Interviewer: The surface this minibinder covers is a patch of short helices and loops, with prolines, nonpolar side chains and a few acidic ones. It belongs to a cupin type-2 domain-containing protein from Ewingella americana.

Target: MINAQLINNNADWLDVLGPKIKVLTPTDSQDDDYSVLLATIGPGVAIPLHSHQDRETFYILAGVVQGFVDGEWQELNQGGVLDIKNGKDHAWRNVSDQEASILIVTTNKMKDFFLEIGKPPSDTFAPPAPEDMANLFTAAQRYGYQLASPEQNAAIGLVLPF

Starting binder: MDKKTLELIERLAKLDSDSLEEFFMFLYPQGEEISDEEYEELLKKMDPEEAENFKKAYERFEKKKEERKR

The two are predicted to dock like this:
């Protein structure tokens, strides 16, 4: 039995201010209930504390990452699952020396947000440009996404990128 | 501070004071701060609502900057 649609795995990677993502499901359809993404989090990379109503389910494909939810950091490795809904605050960090990869199932709205803020990846490490941060703040407000303050991130052990 | 960054400050002043405050906190570790002259020039370009956001954001940024030096 052949699947109804074969997805082209040559979709472009996007840098989303640290982690990278690749959208595996069609990017231009509004008929879908969800989107499937592949994500990587490099060594020392963090996703700061934030919240949104869009559900995200994370399945760890490889490596080791830490996820913050319900007031605690939890460590996950291959096969681990974190399912975030109900507007819960969450964050991620990779404190290991190896890249981690994650399969993400989420809403089309969240996929559109990533496509909006994402940039082609660079071979050289660079912190976000001021324009990238301004665009993040602008898009987050438009999508109704809540970004935690530097103080809130510091309270859970995260230093915001500079 | 270069002109592009000053324009981003103006844009975020239109958005809200919380975002602009976080933007100042993002710039500071990179050695980017507005001068007194730039502060006044930015205010001249702003309508009352934007100016309110800008003043509030900058005041809160200055307080947080001083608190972090401890």
């Amino acid at each position: 039995m052949i699947n109804a649609q074969l997805i082209n795995n040559n979709a472009d990677w996007l840098d989303v201010l640290g982690p990278k993502i690749k959208v595996l499901t069609p990017t231009d359809s509004q008929d879908d209930d969800y989107s499937v993404l592949l994500a990587t989090i490099g060594p020392g990379v963090a996703i700061p504390l934030h919240s949104h109503q869009d559900r995200e389910t994370f399945y760890i494909l490889a490596g080791v990452v830490q996820g913050f939810v319900d007031g605690e950091w939890q460590e996950l490795n291959q096969g681990g699952v974190l399912d975030i809904k109900n507007g819960k605050d969450h964050a991620w960090r990779n404190v290991s020396d190896q890249e981690a990869s994650i399969l993400i199932v989420t809403t089309n709205k969240m996929k559109d947000f990533f496509l909006e803020i994402g940039k082609p990846p660079s071979d050289t490490f660079a912190p976000p440009a001021p324009e990238d941060m301004a665009n993040l703040f602008t898009a987050a407000q438009r999508y109704g996404y809540q970004l935690a303050s530097p103080e809130q991130n510091a309270a859970i052990g995260l230093v915001l990128p500079f | 501070m270069d002109k592009k960054t000053l324009e981003l400050i103006e844009r975020l002043a239109k958005l809200d004071s919380d975002s602009l405050e976080e933007f100042f906190m993002f710039l500071y570790p990179q050695g980017e701060e507005i001068s007194d002259e730039e502060y006044e020039e930015l205010l001249k370009k702003m309508d009352p609502e934007e100016a309110e956001n800008f003043k509030k954001a900058y005041e809160r940024f200055e307080k947080k900057k001083e608190e972090r030096k401890r």

How do they meet?

Designer: Mainly through the binder's first two helices, which lie against target Pro130, Met133, Ala134 and Phe137. The binder has 70 residues, so any higher number belongs to the target. All structures and binding effects here are computed, not measured.

Interviewer: Round one is p.Glu21His, in helix 2, where the glutamate has no steady target contact. What happens?

Designer: Predicted affinity is about unchanged, so the start remains the running best. Histidine finds no steady partner either, though binder Lys4 gains a salt bridge to Glu131.

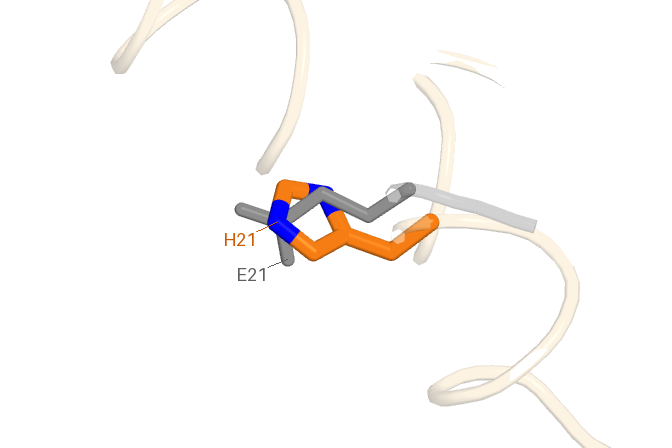
The p.Glu21His site, with the old side chain gray and the new one orange; target residues, blue in close-ups, are too distant to appear. These views use one predicted model apiece and draw its polar contacts as dashes; the description keeps to bonds found in a majority of the models.

Interviewer: And p.Asp16Thr, at a loop residue that grazes Gln141?

Designer: It is predicted to bind more weakly and is dropped. No reliable bound arrangement emerges, so contacts cannot explain the loss.

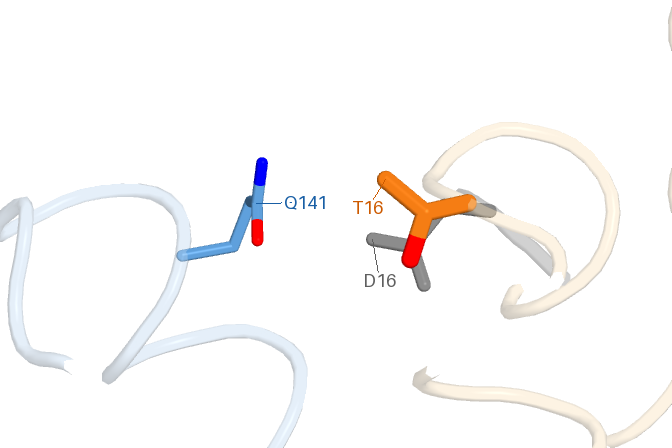
Substitution p.Asp16Thr beside target Gln141.

Interviewer: Ser19, in helix 2, rests against Phe137. What about p.Ser19Val?

Designer: Predicted affinity decreases, and serine stays. The binder's placement becomes uncertain; perhaps branched valine crowds the ring or suits the helix poorly.

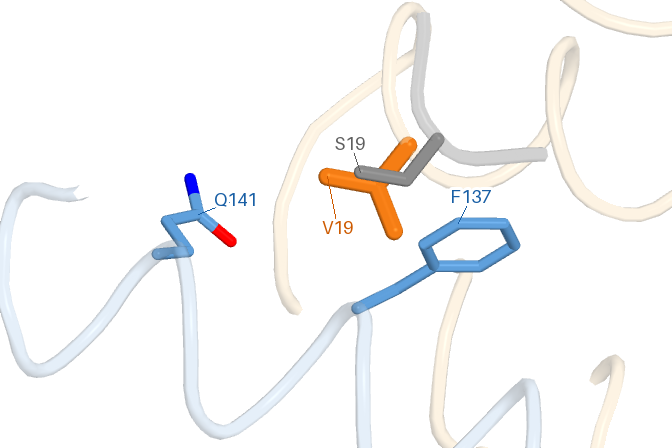
Substitution p.Ser19Val with target Phe137 and Gln141.

Interviewer: Further along that helix, Pro29 meets Phe162. How does p.Pro29Arg fare?

Designer: The modelled interaction gets stronger, making this the running best. Arginine keeps the contact and hydrogen-bonds to the Phe162 backbone, which proline cannot do. That may explain the gain, although the Lys4 bridge to Glu131 also appears.

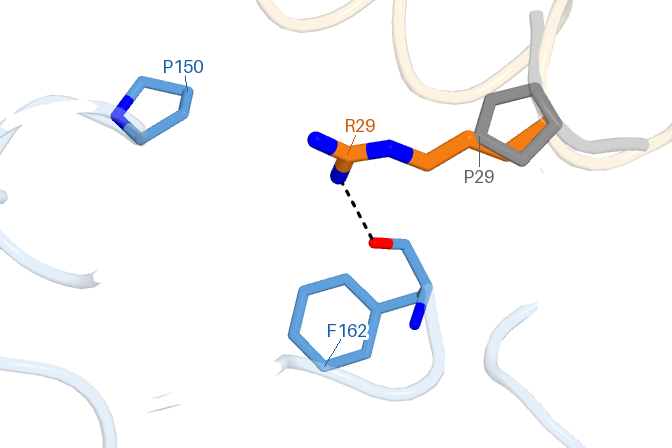
Substitution p.Pro29Arg with target Pro150 and Phe162.

Interviewer: What of p.Leu15Lys, in helix 1, where leucine lies against Phe137, Thr138 and Gln141?

Designer: A predicted loss, so leucine stays. There is no dependable pose to inspect, but a charge is probably unwelcome where leucine covered an aromatic ring.

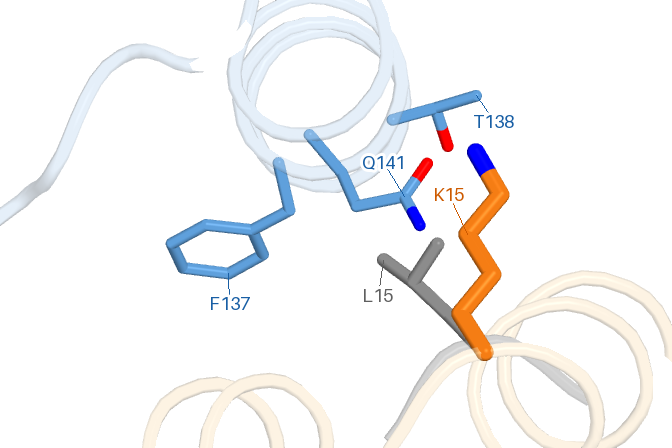
Substitution p.Leu15Lys, overlaid on the earlier pose, with target Phe137, Thr138 and Gln141.

Interviewer: Asp18, in helix 2, has no lasting target contact. What does p.Asp18Asn do?

Designer: It underperforms in silico and is set aside. Asparagine gains no partner, while binder Arg11 loses its packing and backbone hydrogen bond with Ala134, a possible indirect cause.

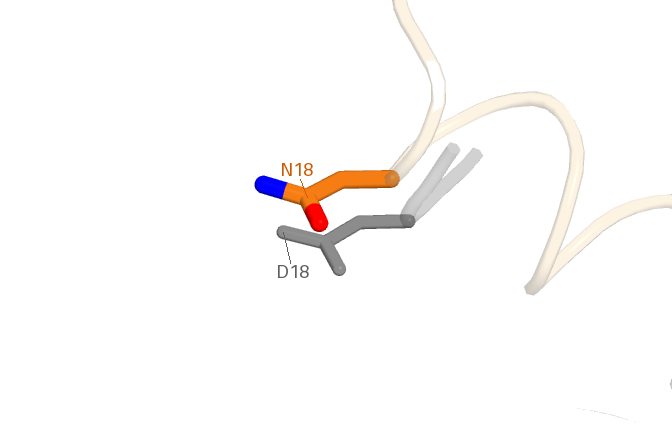
The p.Asp18Asn site, with no target residue near enough to draw.

Interviewer: And p.Leu8Asp? That helix 1 leucine touches Pro130, Glu131 and Ala134.

Designer: Predicted binding hardly moves, and the running best stands. Aspartate keeps only the Ala134 contact, and Arg11 loses its hydrogen bond to that residue's backbone. Leucine's wider reach seems dispensable.

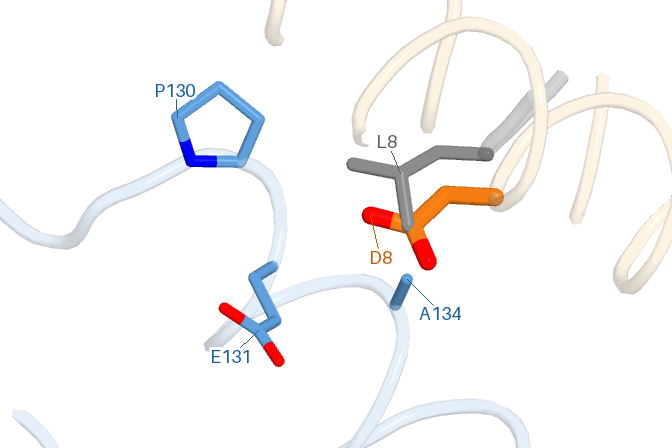
Substitution p.Leu8Asp with target Pro130, Glu131 and Ala134.

Interviewer: Met25, in helix 2, has no steady hold on the target. What about p.Met25Thr?

Designer: It performs about the same in silico and is not kept. Threonine only brushes Pro150, presumably too lightly to matter.

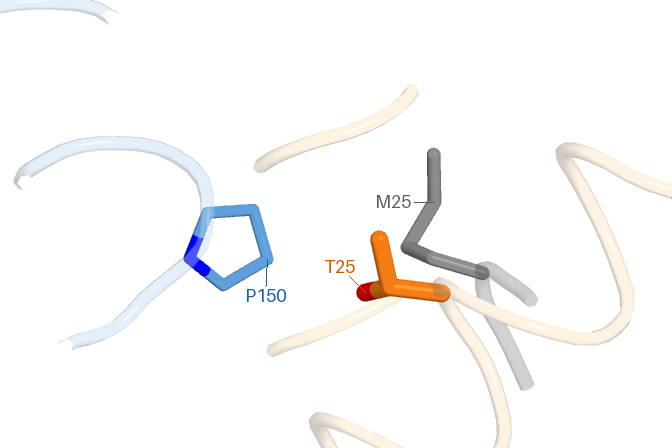
Substitution p.Met25Thr beside target Pro150.

Interviewer: Round nine is p.Lys4Ser + p.Leu8Val + p.Leu12Met + p.Gln30Leu. In helix 1, Lys4 pairs with Glu131, Leu8 meets Pro130, Glu131 and Ala134, and Leu12 covers Ala134 and Phe137. Gln30, in helix 2, skims Phe162. The result?

Designer: A large predicted loss, and all are discarded. The binder cannot be placed reliably. Disrupted helix 1 packing is plausible, but no single substitution can be blamed.

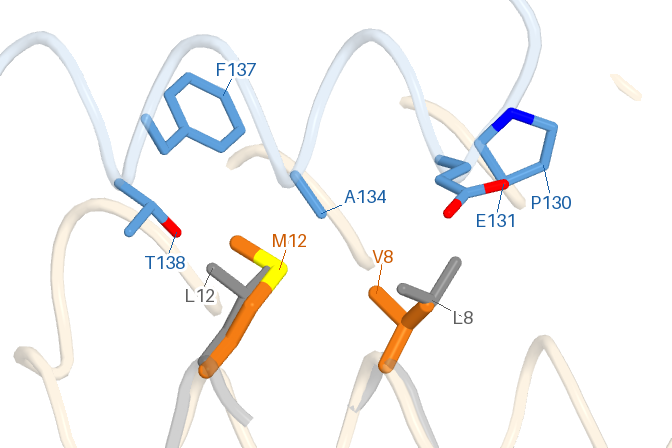
Substitutions p.Leu8Val + p.Leu12Met, overlaid on the earlier pose, with target Pro130, Glu131, Ala134, Phe137 and Thr138.

Interviewer: In helix 4, Lys64 forms a salt bridge with Glu151. What follows from p.Lys64Phe?

Designer: Predicted affinity increases greatly, giving a new running best. The ring lies against Pro150, Glu151 and Ala154. Binder Glu21 and Met25 now also reach Pro150, while Leu27 leaves Pro130. Burying this patch is probably worth more than the salt bridge, for which water competes.

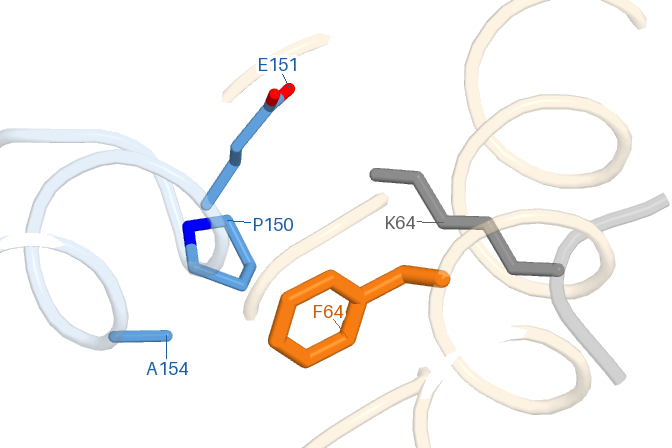
Substitution p.Lys64Phe with target Pro150, Glu151 and Ala154.

Interviewer: And p.Glu22Met, where the helix 2 glutamate touches Phe137 and Pro150?

Designer: It is predicted to bind more tightly and is carried forward. Methionine keeps those neighbours and adds Leu147, although Arg29 loses its hydrogen bond to Phe162. An uncharged, flexible chain likely suits these greasy surroundings better than a carboxylate.

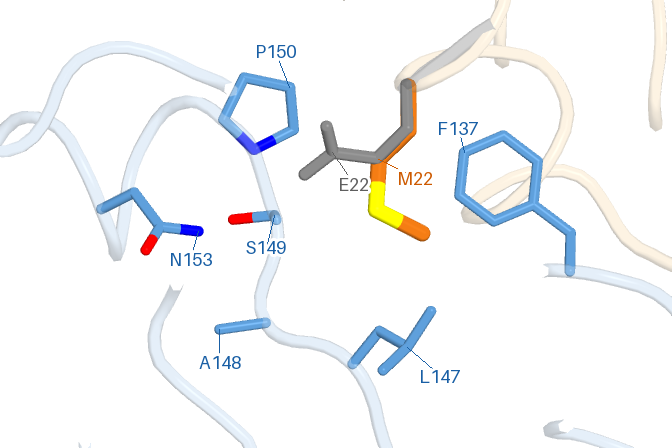
Substitution p.Glu22Met with target residues including Phe137, Leu147 and Pro150.

Interviewer: Next is p.Asp18Asn + p.Glu21His + p.Phe26Tyr + p.Arg68Ile. Asp18 still lacks a partner, and Glu21 touches Pro150 near the like-charged Glu151. Phe26, also in helix 2, covers Pro128, Ala129, Pro130 and Met133, while Arg68, in helix 4, grazes Ala154. How does the set do?

Designer: A predicted gain, and it becomes the running best. Asn18 hydrogen-bonds to the Leu147 backbone and touches Ser149. His21 keeps Pro150 without the charge repulsion. Tyr26 hydrogen-bonds to the Pro128 backbone and contacts Pro128, Pro130, Met133 and Phe162, while Ile68 has no steady partner.

The new bonds and relieved repulsion may all help, but credit cannot be divided. Alone on earlier designs, p.Asp18Asn gives a predicted loss and p.Glu21His is neutral, so context may matter.

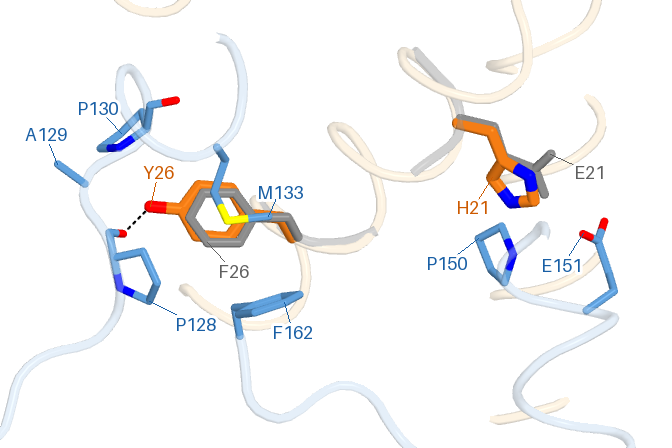
Substitutions p.Glu21His + p.Phe26Tyr with target residues including Pro128, Pro130, Met133, Pro150, Glu151 and Phe162.

Interviewer: With Met25 now resting on Pro150, what does p.Met25Gln do?

Designer: The modelled interaction gets weaker, so methionine stays. Glutamine still touches Pro150, and His21 gains a hydrogen bond to Glu151. However, packing is lost between Phe64 and Pro150, Tyr26 and Pro128, and Asn18 and Ser149, suggesting a looser overall fit.

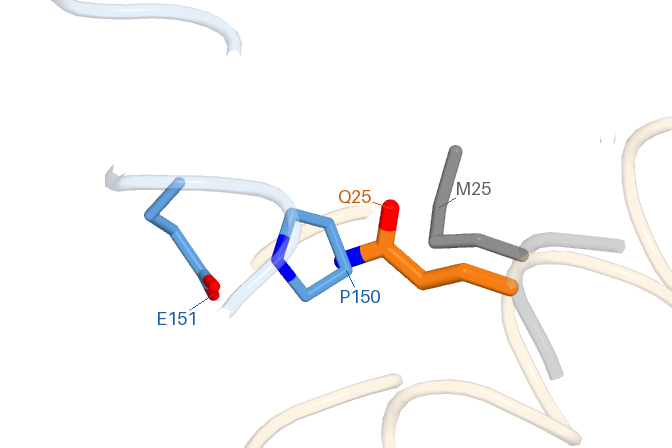
Substitution p.Met25Gln with target Pro150 and Glu151.

Interviewer: His21 also leans on Pro150. What about p.His21Met?

Designer: Predicted affinity holds level, and histidine is retained. Methionine contacts Pro150 and Glu151 while Asn18 loses Ser149, perhaps an even trade.

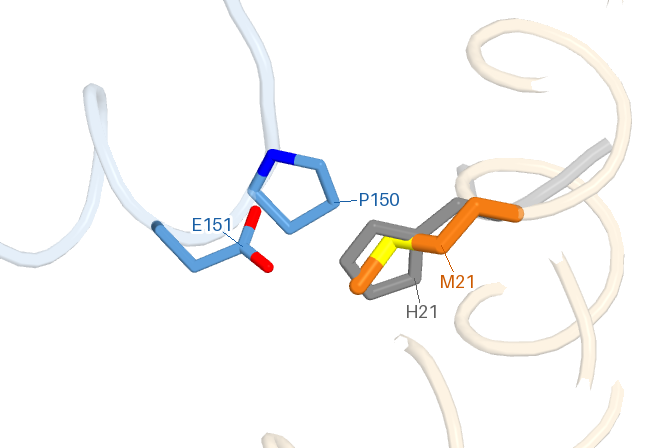
Substitution p.His21Met with target Pro150 and Glu151.

Interviewer: And p.Arg29Ala, where arginine lies against Phe162?

Designer: There is no clear predicted change, so arginine stays. Alanine loses the contact, while Met25 picks up Leu160. With its hydrogen bond already gone, arginine may contribute little by now.

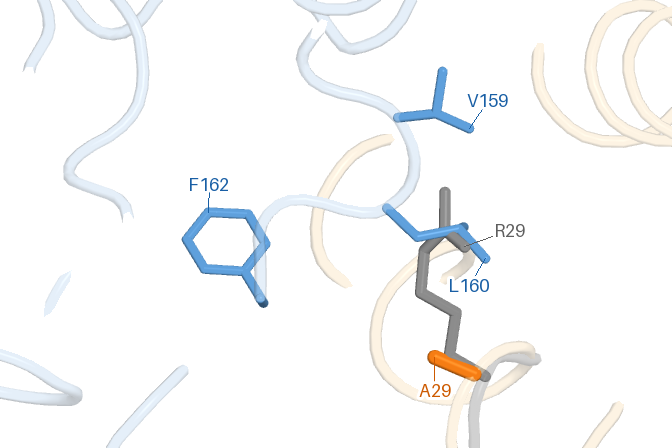
Substitution p.Arg29Ala with target Val159, Leu160 and Phe162.

Interviewer: Arg60, in helix 4, makes a salt bridge with Glu151. How does p.Arg60Ile fare?

Designer: It underperforms in silico and is dropped. Isoleucine scarcely reaches Glu151, and Arg11 loses its hold on Ala134. The missing charge pair is a likely contributor.

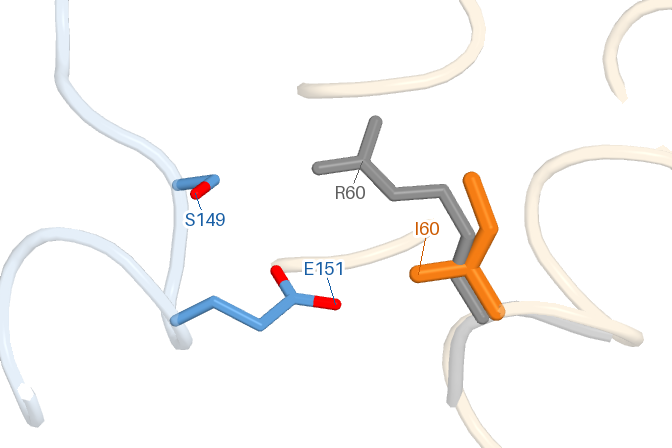
Substitution p.Arg60Ile with target Ser149 and Glu151.

Interviewer: Which design is best overall?

Designer: The one from round twelve, carrying p.Asp18Asn + p.Glu21His + p.Glu22Met + p.Phe26Tyr + p.Pro29Arg + p.Lys64Phe + p.Arg68Ile. It is predicted to bind far more tightly than the start, with a confidently modelled interface.

Final binder: MDKKTLELIERLAKLDSNSLHMFFMYLYRQGEEISDEEYEELLKKMDPEEAENFKKAYERFEKFKEEIKR

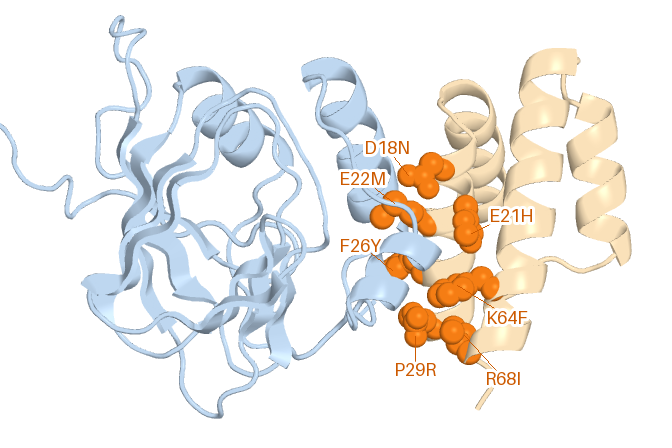
The final complex, with the target pale blue, the binder pale orange and side chains that differ from the start as orange spheres.

Interviewer: So what does this target want from a binder?

Designer: The predictions favor nonpolar cover for target Phe137 and Pro150. The clearest evidence is for an aromatic ring at binder position 64 and methionine at 22, with Leu12, Leu15, Phe23 and Met25 completing the surface and a small serine at 19.

Around that core, they favor polar groups with definite partners: Arg60 for Glu151 and Arg11 for Ala134 and Asn135. Asn18 and Tyr26 reach the target backbone, though their benefit is supported only within a set. Positions 8, 21 and 29 tolerate some change.

They argue against lysine at 15, threonine at 16, valine at 19, glutamate at 22, glutamine at 25 and isoleucine at 60. Trading a charge for a hydrophobic side chain appears to pay only where the replacement has target surface to cover.